Scientist: The target is a glyoxalase-like domain-containing protein from Actinomycetes: MGLSHRAPDREGARYRAHTHRSRLYAVILDTPEAEAAQAASFWSAALGAPAKPVPSEPQFTILHDALPGLTTIVQAVDDAPRIHVDIETDDVEAETARLLALGAEQIAQWLECRVLRAPGGHLVCVVPVHSPPEVFEAHARTWPGEAG

The starting design is a 75-residue helical minibinder: MDPYEKLARVVEWIGTQLIKAGSSNEEVVDMMMAQVEASGLDPDEFLRRLQEKYGSIPDNAAILDIAAEELAAAR

Predicted structure:
């Protein structure tokens, strides 16, 4: 007999395994160290966004409210100016796989985060959710688990 | 909720920014130690948790092993 299909199996496992969500979380303005304070002041004034250094890590200055829902940062670096971005997600492995399939290349990993290089050379961090749940829910997009 | 998990997320985010900027593993460790000191949490317990969860991955192990050596030397 084929009746006794006692295993509740398809719907729950399929839904849990097949989708994930992500959104653009941060834009970081990488700025030479000698110019970083002046740049933070400029962007703060230009965008009307109060600049606040990150405690214990003064190379980072957050521009609060520069764009609602998006974290904007001036980061002091010892290299040429550039921009990089962070994408936050509820499933770092699935989002990384999705971006690799789109043509990104993973160049490093730290804890759960992946550092990727996008086509064009821009760096992208894929990170776990850092935003309050309601911000993530309001702005995140849902991606299917299968090619699709 | 869990203060060790919150600290891990902070260290994780800052560490990825440092790595993208070309920082050495030692610089990431210095940041991590500063963050755990500022938090008031136990650095040995924090490192134990990170090693348990992430220490099998070579990129993570490279940094976490340096942190373990520095904590041991500081005794």
């Amino acid at each position: 007999m084929g009746l006794s299909h006692r295993a509740p199996d398809r719907e729950g496992a399929r839904y849990r395994a097949h989708t994930h969500r992500s959104r653009l979380y941060a834009v970081i303005l990488d700025t030479p160290e000698a110019e970083a304070a002046q740049a933070a002041s400029f962007w703060s004034a230009a965008l009307g966004a109060p600049a606040k250094p990150v405690p214990s890590e003064p190379q980072f200055t957050i521009l609060h409210d520069a764009l609602p829902g998006l974290t904007t940062i001036v980061q002091a670096v010892d290299d040429a100016p550039r921009i990089h971005v962070d994408i936050e997600t509820d499933d770092v492995e699935a989002e990384t796989a999705r971006l690799l399939a789109l043509g990104a290349e993973q160049i490093a990993q730290w804890l759960e985060c992946r550092v990727l290089r996008a086509p064009g050379g821009h760096l992208v961090c894929v990170v776990p959710v850092h935003s309050p749940p309601e911000v993530f829910e309001a702005h995140a997009r849902t991606w299917p688990g299968e090619a699709g | 909720m869990d203060p060790y998990e919150k600290l891990a997320r902070v260290v994780e985010w800052i560490g990825t920014q440092l790595i993208k900027a070309g920082s050495s593993n030692e610089e990431v460790v210095d940041m991590m130690m500063a963050q755990v000191e500022a938090s008031g949490l136990d650095p040995d317990e924090f490192l134990r948790r990170l090693q348990e969860k992430y220490g099998s991955i070579p990129d993570n192990a490279a940094i976490l092993d340096i942190a373990a050596e520095e904590l041991a030397a500081a005794r």

How does it sit?

Colleague: Binder helix 1 lies across the target's strands, with W13 and Q17 hydrogen-bonding to target D86 and K20 forming a salt bridge to it. Helices 1, 2 and 4 surround target W110, while helix 3 meets the target's L111–E112 loop. These structures and every effect on binding are computed, not measured.

Scientist: What does N60→T do in helix 4?

Colleague: It is predicted to bind better and becomes the parent. Threonine keeps asparagine's contact with target W110 and its hydrogen bond to the target L111 backbone, and adds bonding to the backbone of target Q109. Binder V11 and L64 also settle against W110. The short, branched side chain probably holds its hydroxyl well placed for that backbone.

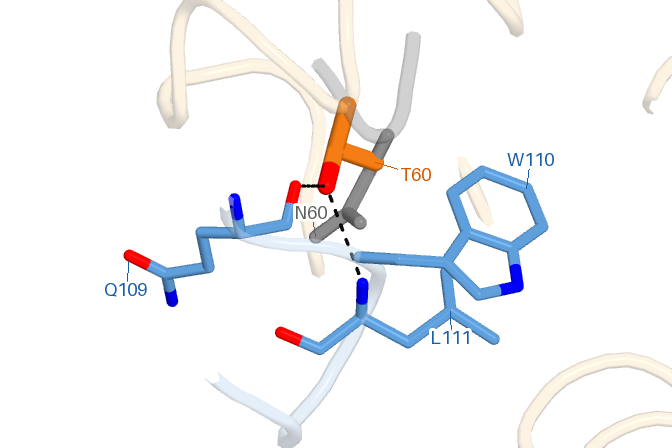
N60→T beside target Q109, W110 and L111, with the old side chain gray, the new one orange and target residues blue. Here and below, any dashes link polar atoms that lie close in one sampled model; the text follows the consensus of the predictions, so the two can differ.

Scientist: And L50→S in helix 3?

Colleague: Predicted binding is about the same, so the parent stays. Leucine touches target L111, whereas serine has no lasting contact, suggesting this hydrophobic contact is dispensable.

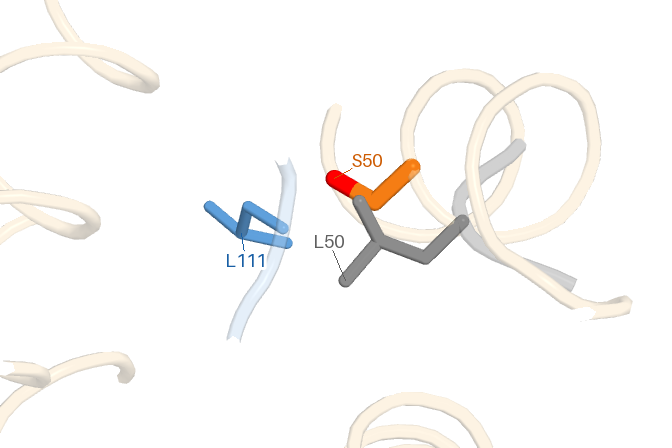
L50→S near target L111.

Scientist: What about Y54→E, a turn further along?

Colleague: That design is predicted to bind worse. Tyrosine rests against target L111 and E112 and hydrogen-bonds to E112. Glutamate keeps only the L111 contact, and binder D59 and T60 lose hydrogen bonds to the target Q109 backbone. An acid is probably a poor neighbor for acidic E112.

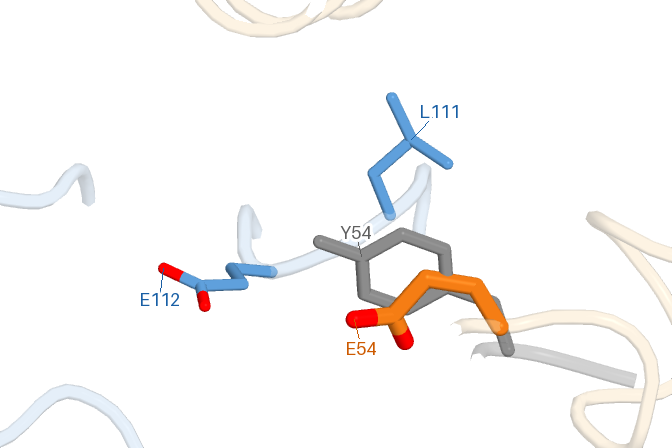
Y54→E with target L111 and E112.

Scientist: How does I14→K fare in helix 1?

Colleague: It is predicted to bind far worse. Lysine retains isoleucine's contact with target E57 and even adds a salt bridge, but binder Q17 loses its hydrogen bond to target H84. The charge pair apparently cannot replace a compact hydrophobic side chain.

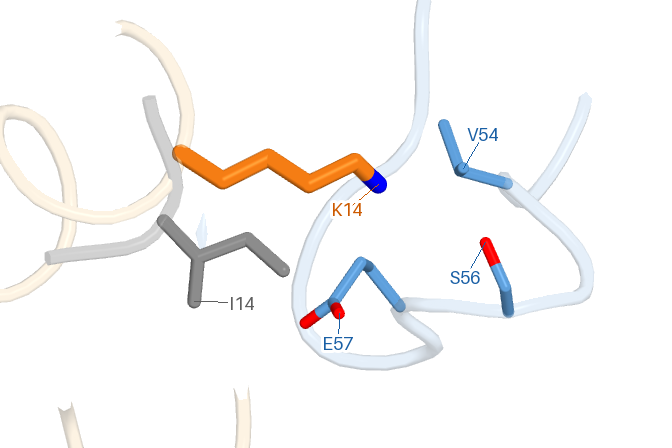
I14→K near target V54, S56 and E57.

Scientist: E12→V, in the same helix?

Colleague: Far worse binding is predicted. Glutamate lies against target L111, E112 and C113 and hydrogen-bonds to the E112 backbone. Valine's side chain cannot make that bond, but the modelled placement is too uncertain to show what it does instead.

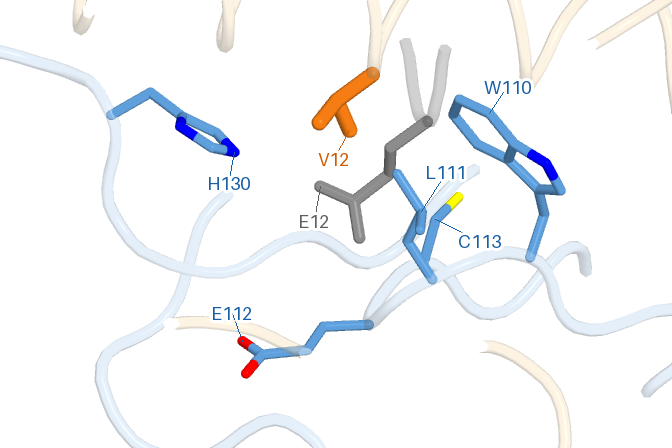
E12→V by target W110, L111, E112, C113 and H130.

Scientist: What if the edit is I14→A?

Colleague: The design is predicted to bind worse. Alanine no longer holds contact with target E57. Together with the lysine result, this suggests the position needs both bulk and nonpolar character.

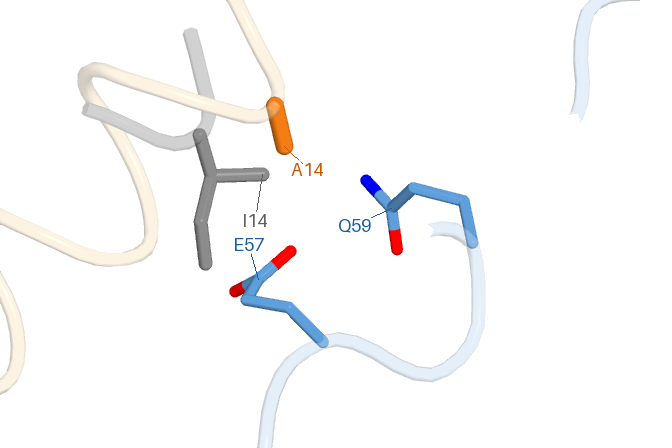
I14→A near target E57 and Q59.

Scientist: And I19→E, further along helix 1?

Colleague: It too is predicted to bind worse. Isoleucine sits against target W110, while glutamate only grazes that ring and target A108. A charged group probably makes a poor cover for the tryptophan.

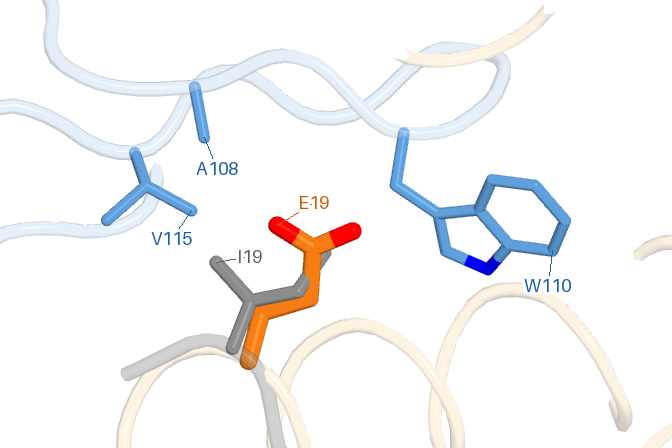
I19→E with target A108, W110 and V115.

Scientist: What happens with E12→K?

Colleague: The prediction is far worse binding. Lysine still touches target L111 and C113, and its backbone bonds to target W110, but the hydrogen bond to the target E112 backbone disappears. Binder M32 and L64 also leave W110, so the charge reversal seems to unsettle the wider interface.

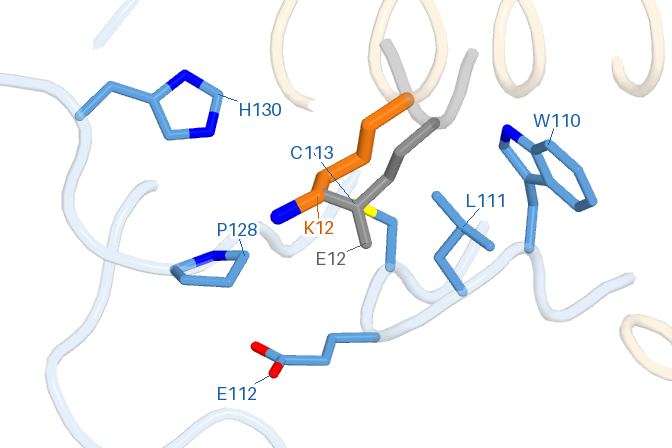
E12→K amid target W110, L111, E112, C113, P128 and H130.

Scientist: How about I63→F in helix 4?

Colleague: This is predicted to bind far worse. Isoleucine contacts target W110, and with phenylalanine no reliable arrangement emerges. The larger ring may crowd the pocket, though that is a guess.

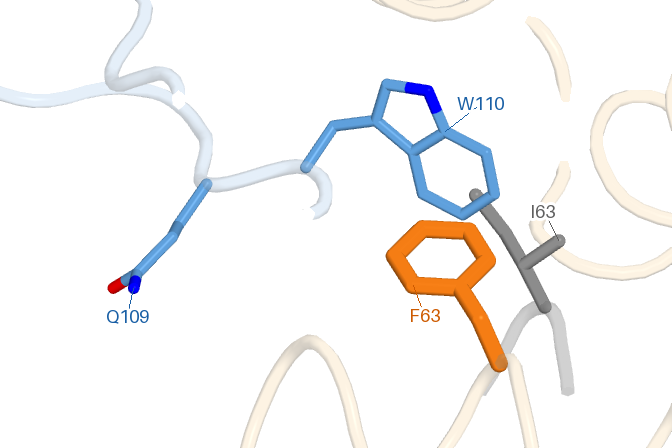
I63→F beside target Q109 and W110.

Scientist: And next door, L64→R?

Colleague: Again, predicted binding is far worse. Leucine helps enclose target W110, whereas arginine finds no stable partner on the target. A long, charged side chain likely disrupts that hydrophobic lining.

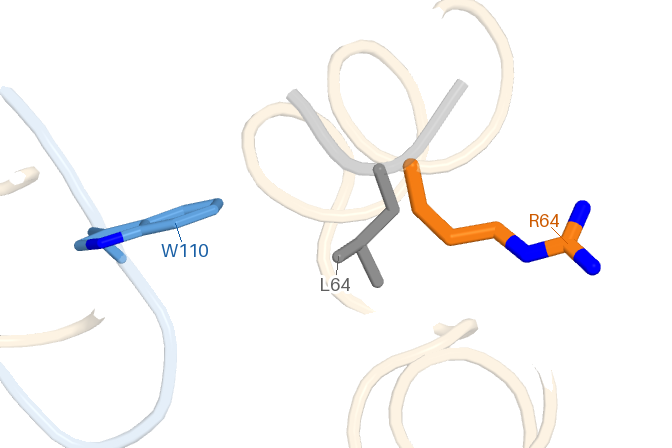
L64→R near target W110.

Scientist: What does T16→S do in helix 1?

Colleague: It is predicted to bind better, and is carried forward with T60. Threonine touches target C113 and C125, serine only C113. Binder Q17 now reaches target I28, and binder A21's backbone bonds to target R82. Binder K20 trades its hydrogen bond to target H84 for one to the target V85 backbone. Removing a methyl group may let the helix seat more comfortably.

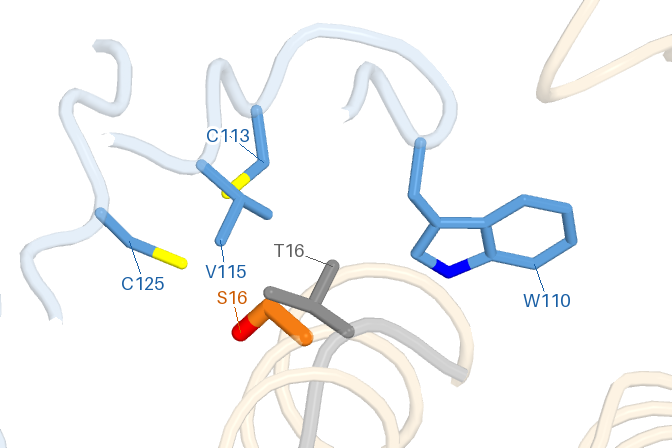
T16→S with target W110, C113, V115 and C125.

Scientist: And V11→Y on that parent?

Colleague: It is predicted to bind worse. Tyrosine still touches target W110, but valine's backbone hydrogen bond to it is gone, as is binder L64's contact. The bulky ring probably displaces its surroundings.

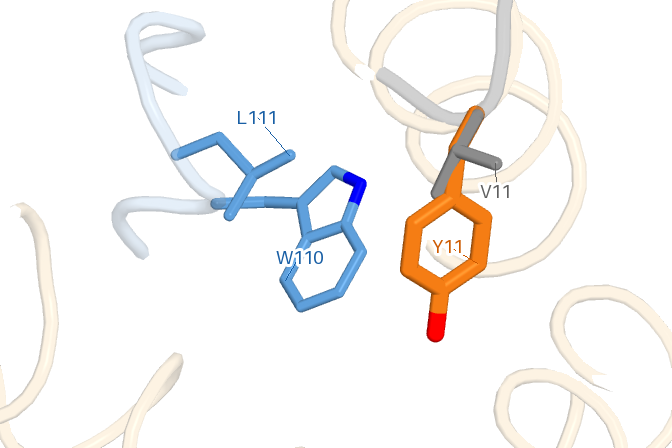
V11→Y beside target W110 and L111.

Scientist: Back in helix 4, what about T60→L?

Colleague: Worse binding is predicted. Leucine leans on target Q109 and W110 but loses threonine's hydrogen bonds to the target backbone at Q109 and L111. Binder W13 also loses its bond to target D86. Since asparagine bonds to L111 too, this position seems to want a small polar group.

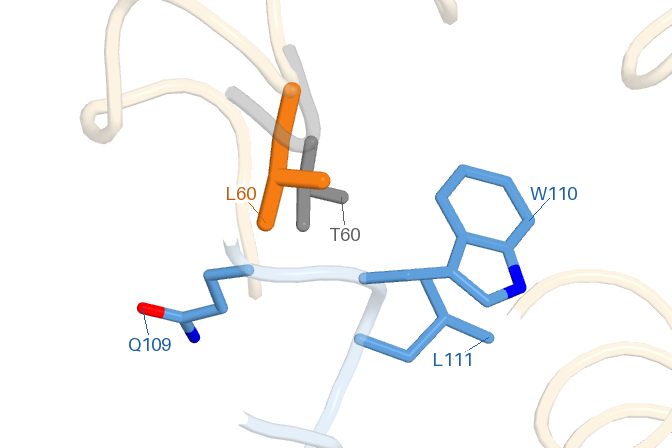
T60→L with target Q109, W110 and L111.

Scientist: How does E12→K fare with S16 in place?

Colleague: It is still predicted to bind far worse. Lysine now forms a salt bridge with target E112, yet again lacks glutamate's bond to that residue's backbone. The backbone bond appears to matter more than pairing opposite charges.

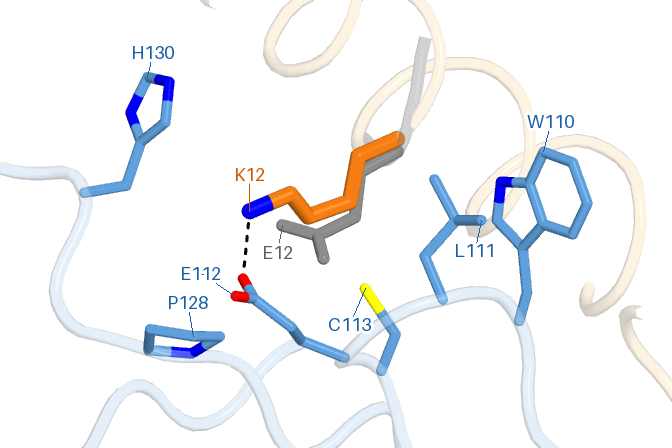
E12→K among target W110, L111, E112, C113, P128 and H130.

Scientist: And I57→K, in the loop before helix 4?

Colleague: That one is predicted to bind worse. Both side chains touch target Q109, but lysine brings its positive charge close to target R114. Repulsion is a plausible cause, and binder Q17 also loses its contacts with target I28 and Q75.

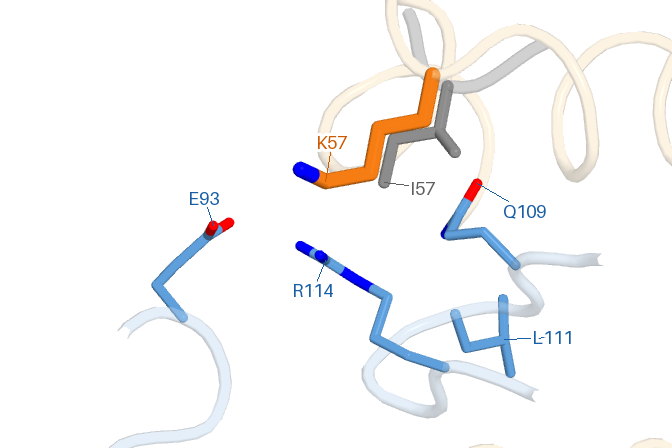
I57→K near target E93, Q109, L111 and R114.

Scientist: What about E12→N?

Colleague: It is predicted to bind worse, though less severely than valine or lysine. Asparagine keeps the target L111 contact and the bond to the target E112 backbone, but no longer nestles against E112. That bond may limit the damage, while glutamate's length or charge supplies something more.

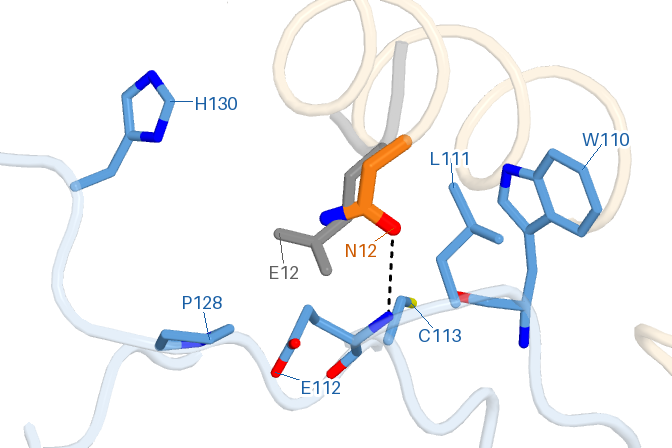
E12→N alongside target W110, L111, E112, C113, P128 and H130.

Scientist: And K20→A in helix 1?

Colleague: It is predicted to bind far better and is kept. Alanine retains only the contact with target H84, giving up lysine's salt bridge to target D86, its bond to the V85 backbone and its contacts with L123 and C125. Meanwhile binder E12 gains target C113 and P128, and binder W13 gains target H130. Perhaps lysine crowds the site, or costs more to strip of water than its salt bridge repays.

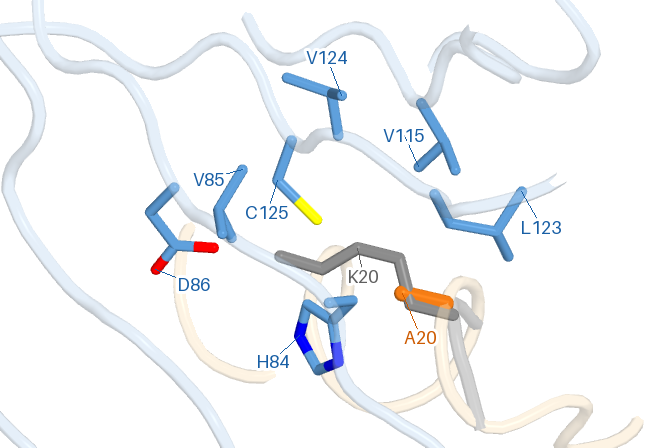
K20→A with target H84, V85, D86, V115, L123, V124 and C125.

Scientist: Which design comes out best overall?

Colleague: The one combining N60→T, T16→S and K20→A, which is predicted to bind far better than the start: MDPYEKLARVVEWIGSQLIAAGSSNEEVVDMMMAQVEASGLDPDEFLRRLQEKYGSIPDTAAILDIAAEELAAAR

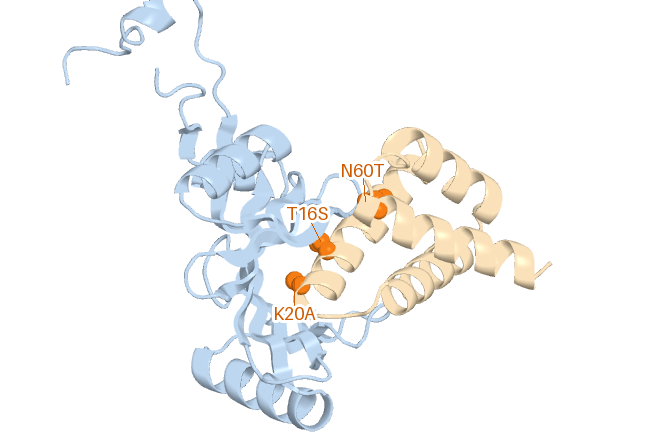
The final complex, with the target pale blue, the binder pale orange and side chains that differ from the start as orange spheres.

Scientist: So what does this target want from a binder?

Colleague: The predictions favor a snug hydrophobic pocket for target W110, lined by binder V11, I19, I63 and L64, without added charges or aromatic bulk. They favor hydrogen bonds to the neighboring target backbone from binder E12 and T60, plus binder Y54 against target E112 and a sizeable nonpolar residue at binder position 14.

Where helix 1 crosses the strands, they favor small side chains at 16 and 20. Binder W13 and Q17 bond to target D86 there, though neither is tested by an edit. Avoid positive charge near target R114, and don't choose lysine for a salt bridge alone: at binder positions 12, 14 and 20, it forms one yet is predicted to bind far worse than an alternative.